Changing a minibinder against a Paenibacillus popilliae thioredoxin

Our target is the thiol-disulfide isomerase and thioredoxin from Paenibacillus popilliae: MILPKFMIQGGDVMSQDSYSEFLEALSMNREIEFTYNGTLYALVYHQEGWCLVNRNATLSKYYNDNLKLLELEIDGHTIKELLKNNKITIEVIF

We start from this 89-residue minibinder: QSELEEREAVSEEFREENAGNLLGALEDFVERARRRGKLEEFSEEVEEVLRKIARFREEAENLTLEEARGIYANIKEVIRRLMKRLRSQ

This is the structural model for those sequences.
């Protein structure tokens, strides 16, 4: 298997951080499983749209635009803030 | 809509997007395993997952939506388990 994502455009692609990896995955409509403070969360596509979940509970409303998920809060911080502050570990992207 | 038309339309869209998502997840695993020098240890399992994904892609149009979702979920679980095993090393 070839991993072309960081070498497709030559020298214009920066090394990826967690925030950039989230954005890329969401742009491809891929689901993301991640940990924050030892708790597993996911951004998933359900019947009514995209939402934030933990193991067995839906934690948010449903959205058609998955970029809106980055504005959702965990412990009073947006997911975007948590990513930019390196508080999130990406476990797997589907 | 007839059951046949609904099955084909949903299966085609489901197949295209979901097979790609599974391959992307496996590629992520392979890259992580390679970085840790552990890829050879998992080579048979990677090949098995590739075969499962290929079979899903080829056969999903012949499945009900429920059957296809079940197979997709099973492959996701295999990949999750691989990721967990790699991290525990």
């Amino acid at each position: 298997m070839i991993l072309p994502k960081f070498m497709i455009q030559g020298g214009d692609v920066m090394s990826q951080d967690s925030y950039s990896e989230f954005l890329e995955a969401l742009s491809m409509n891929r689901e993301i499983e991640f940990t924050y403070n030892g708790t597993l969360y996911a951004l998933v596509y359900h019947q009514e749209g995209w939402c934030l979940v933990n193991r067995n509970a839906t934690l948010s409303k449903y959205y058609n635009d998955n970029l809106k998920l980055l504005e959702l809060e965990i412990d009073g911080h947006t997911i975007k803030e948590l990513l930019k502050n390196n508080k999130i570990t990406i476990e797997v992207i589907f | 809509q007839s059951e046949l038309e609904e099955r084909e339309a949903v299966s085609e869209e489901f197949r295209e997007e979901n097979a790609g998502n599974l391959l992307g997840a496996l590629e992520d695993f392979v890259e992580r395993a390679r970085r840790r020098g552990k890829l050879e240890e998992f080579s048979e399992e990677v090949e098995e997952v590739l075969r499962k994904i290929a079979r899903f892609r080829e056969e999903a149009e012949n499945l009900t939506l429920e059957e296809a979702r079940g197979i997709y979920a099973n492959i996701k679980e295999v990949i999750r388990r691989l990721m967990k095993r790699l991290r525990s090393q």

The site lies largely on the target's strands, around its last residue, Phe94. Binder Asn21 and Ala25 in helix 1, and Lys76, Ile79 and Arg80 in helix 3, gather against this phenylalanine. Nearby, binder Asp28, Lys76, Arg80 and Arg87 form salt bridges with target Arg30, Glu31, Glu33 and Glu91, respectively.

Nothing here is measured in a laboratory: the structures and the outcomes are all computed predictions. Each trial alters the best design so far, which we call the template.

The first trial changes lysine 76 to histidine, and the result is far inferior by the score. The lysine both pairs with target Glu31 and lies against Phe94. Histidine is shorter and mostly uncharged, so it probably cannot do both jobs. The variant has no reliable placement on the target, and we keep the lysine.

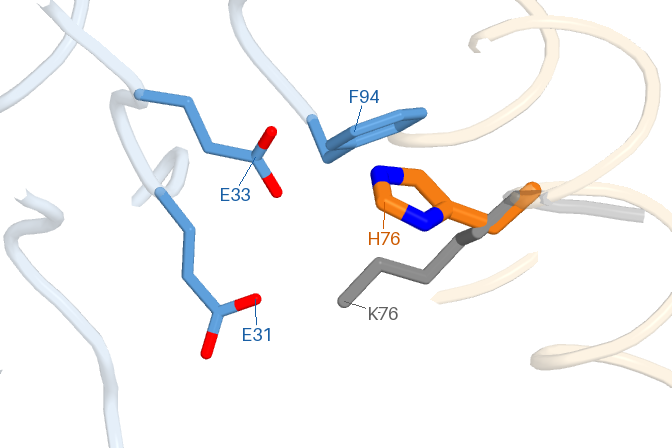
Lysine 76 to histidine, overlaid on the template's pose near target Glu31, Glu33 and Phe94, with the old side chain gray, the new one orange and target residues blue. Throughout, dashed lines are the polar contacts of just the one model drawn; a bond that most other predictions lack is treated as absent in the text.

Trial 2 changes asparagine 21 to tryptophan and leucine 23 to valine, a pair predicted to weaken binding greatly. In the template, Asn21 rests on target Phe94, while Leu23 has no lasting contact. A bulky tryptophan may crowd the site, but the variant's position is uncertain and we cannot separate the two changes. Neither is kept.

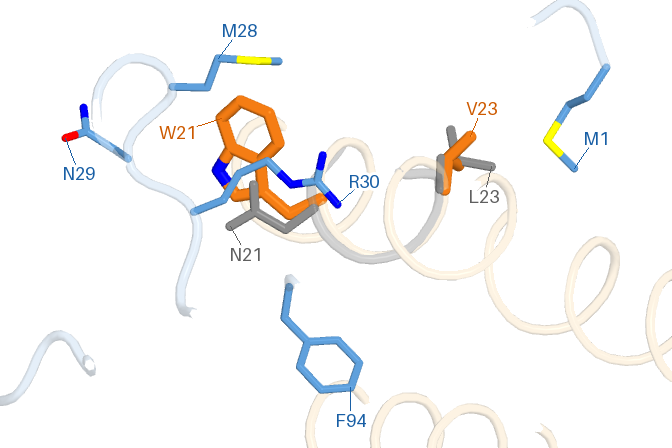
Asparagine 21 to tryptophan and leucine 23 to valine, overlaid on the template's pose near target Asn29, Arg30 and Phe94.

Trial 3, lysine 76 to glutamate, is inferior by the score. It puts a negative charge where the lysine pairs with target Glu31, so repulsion is a likely cause, though no dependable bound structure emerges. Both replacements suggest that this position needs its positive charge, and the template stands.

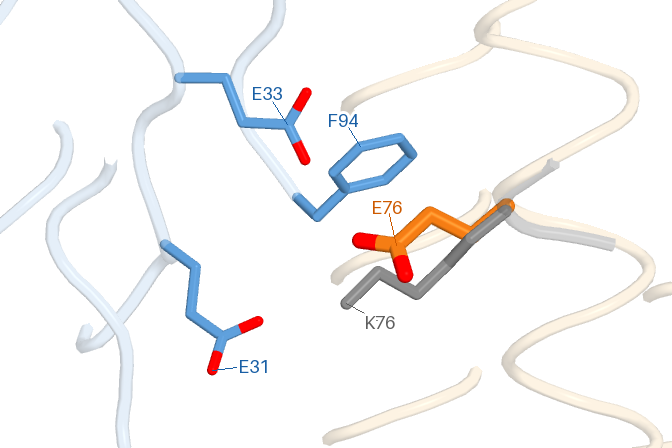
Lysine 76 to glutamate, overlaid on the template's pose beside target Glu31, Glu33 and Phe94.

Trial 4 combines leucine 23 to histidine, aspartate 28 to tyrosine, arginine 34 to glutamate and arginine 80 to serine. Binding is predicted to weaken sharply. Binder Leu23 and Arg34 have no regular target partners, but Asp28 and Arg80 bridge to target Arg30 and Glu33. Removing both charges could explain why the variant finds no convincing fit, although no single change can take the blame. We drop all four.

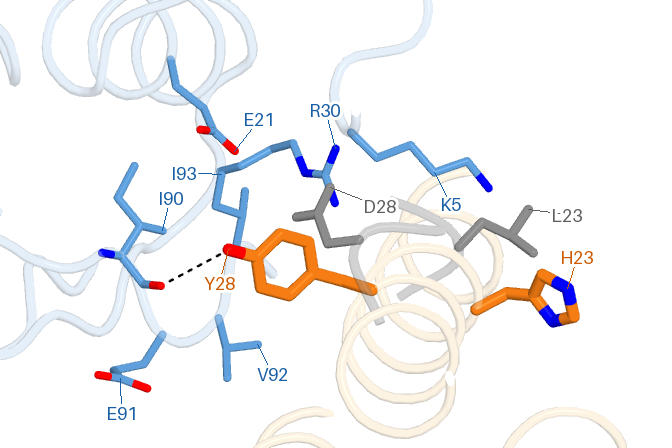
Aspartate 28 to tyrosine and leucine 23 to histidine, with target residues including Arg30, Glu91 and Ile93.

In trial 5 we change phenylalanine 14 to isoleucine and glutamate 17 to glutamine, both in helix 1, and the design is superior by the score. Phe14 has no stable contact, whereas Ile14 sits against target Gln47. Glu17 only grazes target Asn29, whereas Gln17 hydrogen-bonds to its backbone. An amide can donate a hydrogen bond where a carboxylate cannot, which may account for that difference. Either change could supply the gain, and both enter the template.

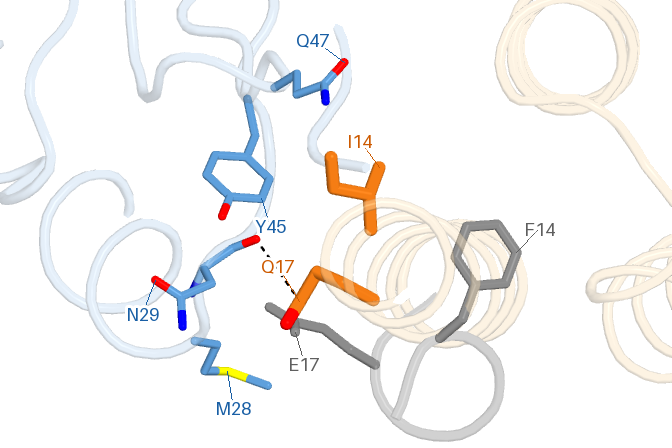
Phenylalanine 14 to isoleucine and glutamate 17 to glutamine, with target Met28, Asn29, Tyr45 and Gln47.

Trial 6 takes arginine 80 to glutamine and is far inferior by the score. The arginine pairs with target Glu33 and leans on Phe94. Glutamine is polar but neutral, so it cannot keep the salt bridge, which plausibly explains why the complex is no longer modelled with confidence. Arginine stays.

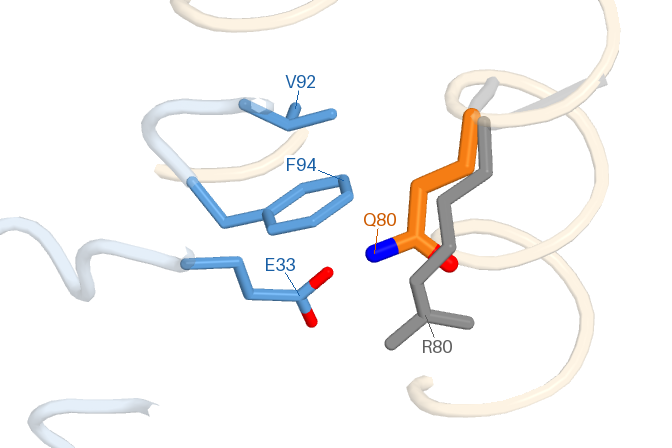
Arginine 80 to glutamine, overlaid on the template's pose near target Glu33, Val92 and Phe94.

Trial 7, serine 2 to arginine, is predicted to strengthen binding. In this loop at the binder's start, neither residue holds a contact with the target. Elsewhere, binder Arg80 stops packing against target Phe94. The contacts do not explain the gain, but Arg2 joins the template.

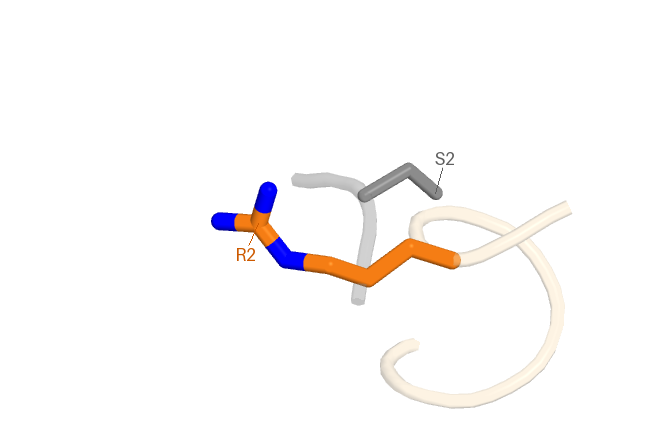
Serine 2 to arginine, with no target residue close enough to draw.

For trial 8 we change glutamine 17 to valine, which is far inferior by the score. Valine's side chain cannot hydrogen-bond, and the link to the backbone of target Asn29 disappears. The binder also shifts: its Asn21 loses a hydrogen bond to that same backbone and its contact with target Arg30, while its Arg80 returns to Phe94. Gln17 seems to help hold helix 1 in place, and we retain it.

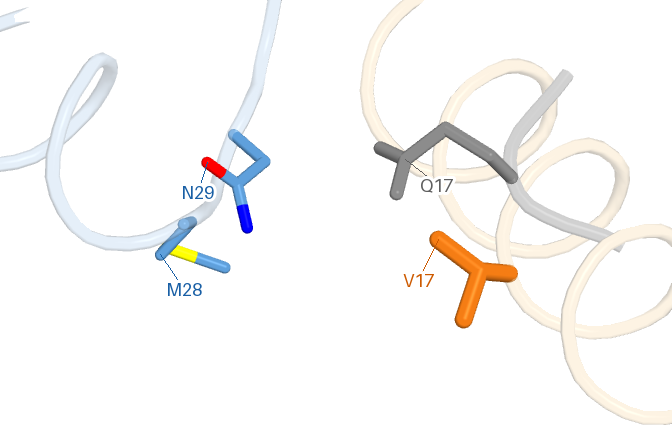
Glutamine 17 to valine, beside target Met28 and Asn29.

Trial 9 brings glutamate 5 to leucine, serine 11 to proline, asparagine 18 to tyrosine and glutamate 31 to phenylalanine. Together they are predicted to strengthen binding. None of the old residues engages the target consistently, and among the new ones only Tyr18 does, reaching from helix 1 to hydrogen-bond with the backbone of target Tyr45. Binder Gln17 and Arg69 now meet target Tyr45 and His46, respectively, and the backbone of binder Gly24 bonds to target Arg30. Tyrosine's longer reach is an appealing explanation, but it is not tested alone. All four carry forward.

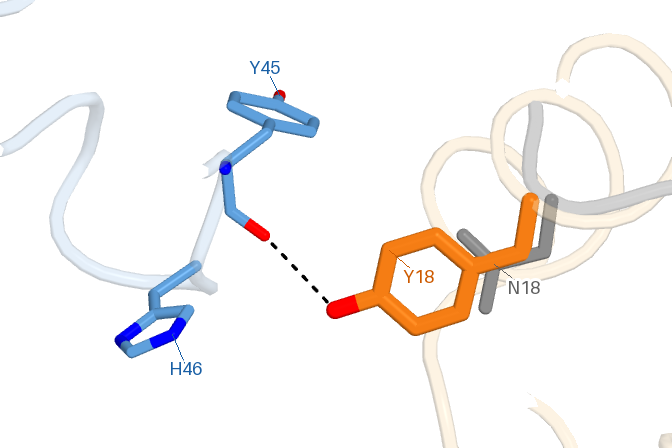
Asparagine 18 to tyrosine, with target Tyr45 and His46.

Trial 10 changes arginine 32 to glutamate in helix 1 and leucine 65 to alanine in helix 3, and is superior by the score. Position 32 gives up a salt bridge to target Glu21, and the small alanine only brushes Gln47, the target residue the leucine lies against. The binder also loses the Gly24 hydrogen bond and the salt bridge from Arg87 to target Glu91. These losses leave the improvement unexplained. This design becomes the template.

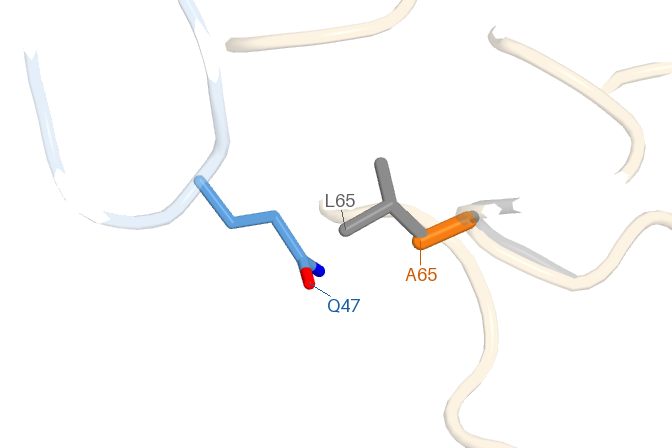
Leucine 65 to alanine beside target Gln47, with the old binder overlaid on the new pose.

Trial 11, arginine 69 to glutamate, leaves the score about level. The arginine rests against target His46, while the glutamate only skims His46 and Gln47. Binder Gln17 gains a hydrogen bond to the backbone of target Met28, perhaps in compensation. This helix 3 position appears to tolerate either charge, and the template is unchanged.

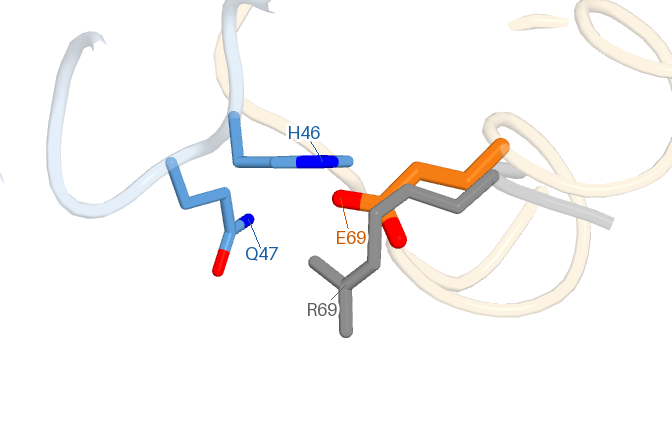
Arginine 69 to glutamate, near target His46 and Gln47.

In trial 12, arginine 80 to lysine is predicted to weaken binding. The lysine keeps the salt bridge to target Glu33 and adds packing against Glu33, Val92 and Phe94, so the contacts offer no obvious cause. Charge alone is apparently insufficient. Arginine's broad guanidinium group may pair better with the carboxylate, which would also fit the glutamine and serine variants. We keep Arg80.

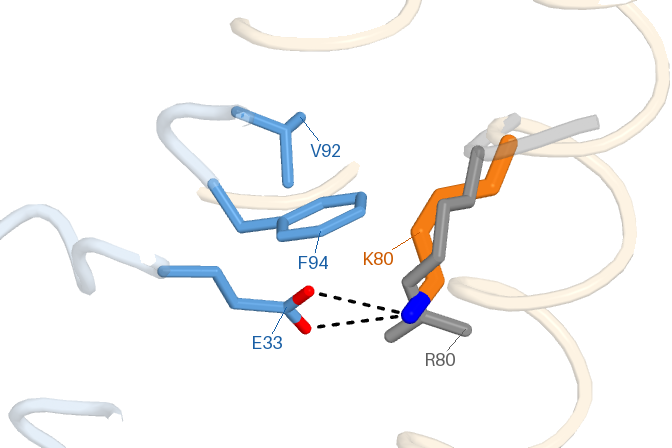
Arginine 80 to lysine, with target Glu33, Val92 and Phe94.

Trial 13 changes glutamate 8 to methionine, with essentially no effect on predicted binding. This binder loop residue goes from a faint touch on target Gln47 to no persistent contact, so there is probably little to lose. The change is not adopted.

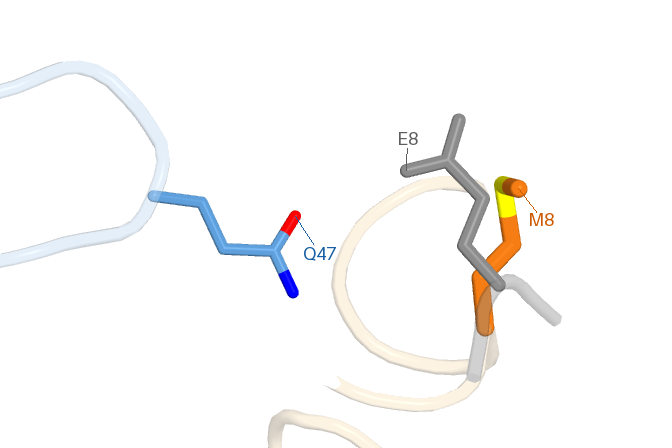
Glutamate 8 to methionine, near target Gln47.

Trial 14 pairs aspartate 28 to glutamate with phenylalanine 31 to methionine, and is inferior by the score. The salt bridge from position 28 to target Arg30 survives, and neither residue at binder position 31 has a firm contact. The longer acid may fit less neatly, or the phenylalanine may support the binder's own structure, but the contacts cannot tell us. Both changes are set aside.

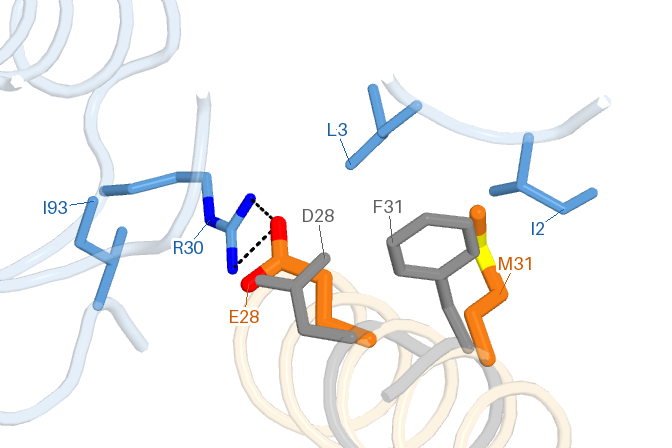
Aspartate 28 to glutamate and phenylalanine 31 to methionine, with target Ile2, Leu3, Arg30 and Ile93.

With alanine 25 to arginine and arginine 87 to lysine, trial 15 is predicted to weaken binding greatly. In the template, Ala25 tucks against target Phe94 and Arg87 hydrogen-bonds to the backbone of target Glu91. The variant cannot be placed reliably. A large arginine may not fit beside Phe94, the shorter lysine may miss the backbone, or both. We keep neither.

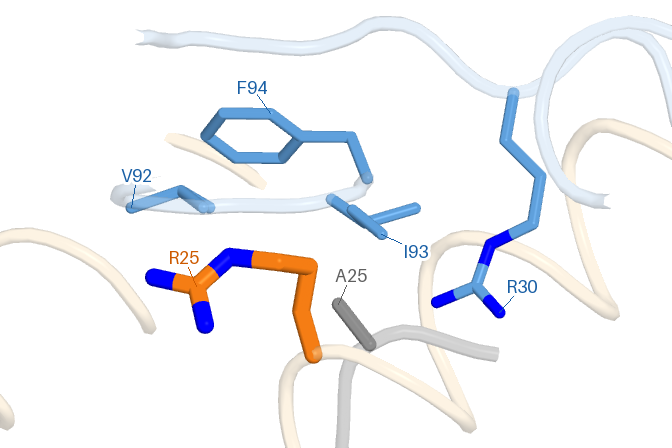
Alanine 25 to arginine, with target Arg30, Val92, Ile93 and Phe94.

Trial 16 changes alanine 9 to proline and phenylalanine 31 to arginine, and is roughly equal by the score. Pro9, like the alanine, just reaches target Gln47. Arg31 makes a glancing contact with target Gln9, and binder Leu5 settles against target Glu48. These peripheral contacts seem to add little, and the template stays.

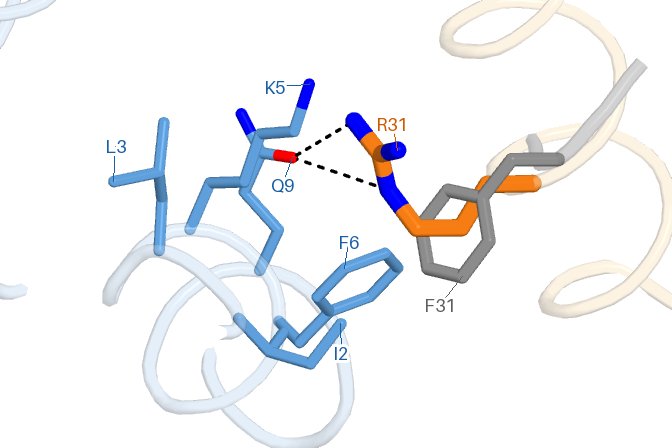
Phenylalanine 31 to arginine, with target residues including Lys5, Phe6 and Gln9.

The best design overall is therefore the one from trial 10, carrying Arg2, Leu5, Pro11, Ile14, Gln17, Tyr18, Phe31, Glu32 and Ala65. It is far superior to the start by the score, and its interface is predicted with confidence.

Here is its sequence: QRELLEREAVPEEIREQYAGNLLGALEDFVFEARRRGKLEEFSEEVEEVLRKIARFREEAENLTAEEARGIYANIKEVIRRLMKRLRSQ

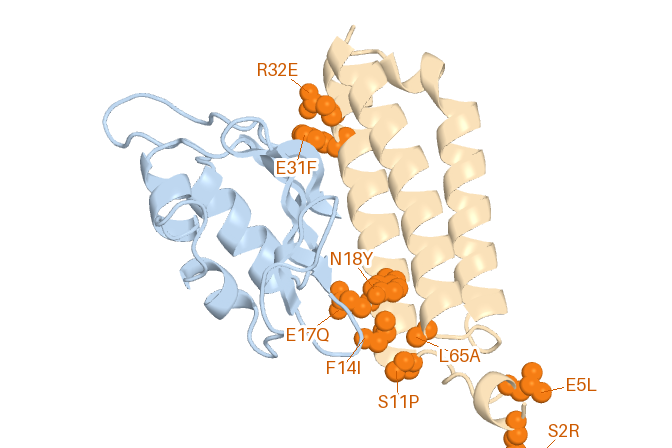
The whole final complex, with the target pale blue, the binder pale orange and side chains that differ from the start as orange spheres.

So what does this target want? The predictions favor a close fit around its Phe94, made by the binder's Asn21, small Ala25, hydrophobic Ile79 and long Lys76. Around that center they favor complementary charges: Asp28 for target Arg30, Lys76 for target Glu31, and specifically arginine at position 80 for target Glu33. Binder Tyr72 adds a hydrogen bond to target Glu31, and Arg87 one to the backbone of target Glu91.

Along helix 1, they favor side chains that can hydrogen-bond to the target's backbone, with Gln17 and Asn21 reaching Asn29 and Tyr18 reaching Tyr45. Beside them, nonpolar Pro11 and Ile14 lie against target Gln47, though their separate contributions are untested.

The predictions argue against removing or reversing the charge at binder position 76, replacing Arg80 even with lysine, and trading the amide at 17 for a short nonpolar group. With less certainty, because those changes come in pairs, they also argue against bulky residues at 21 and 25, next to the target's Phe94.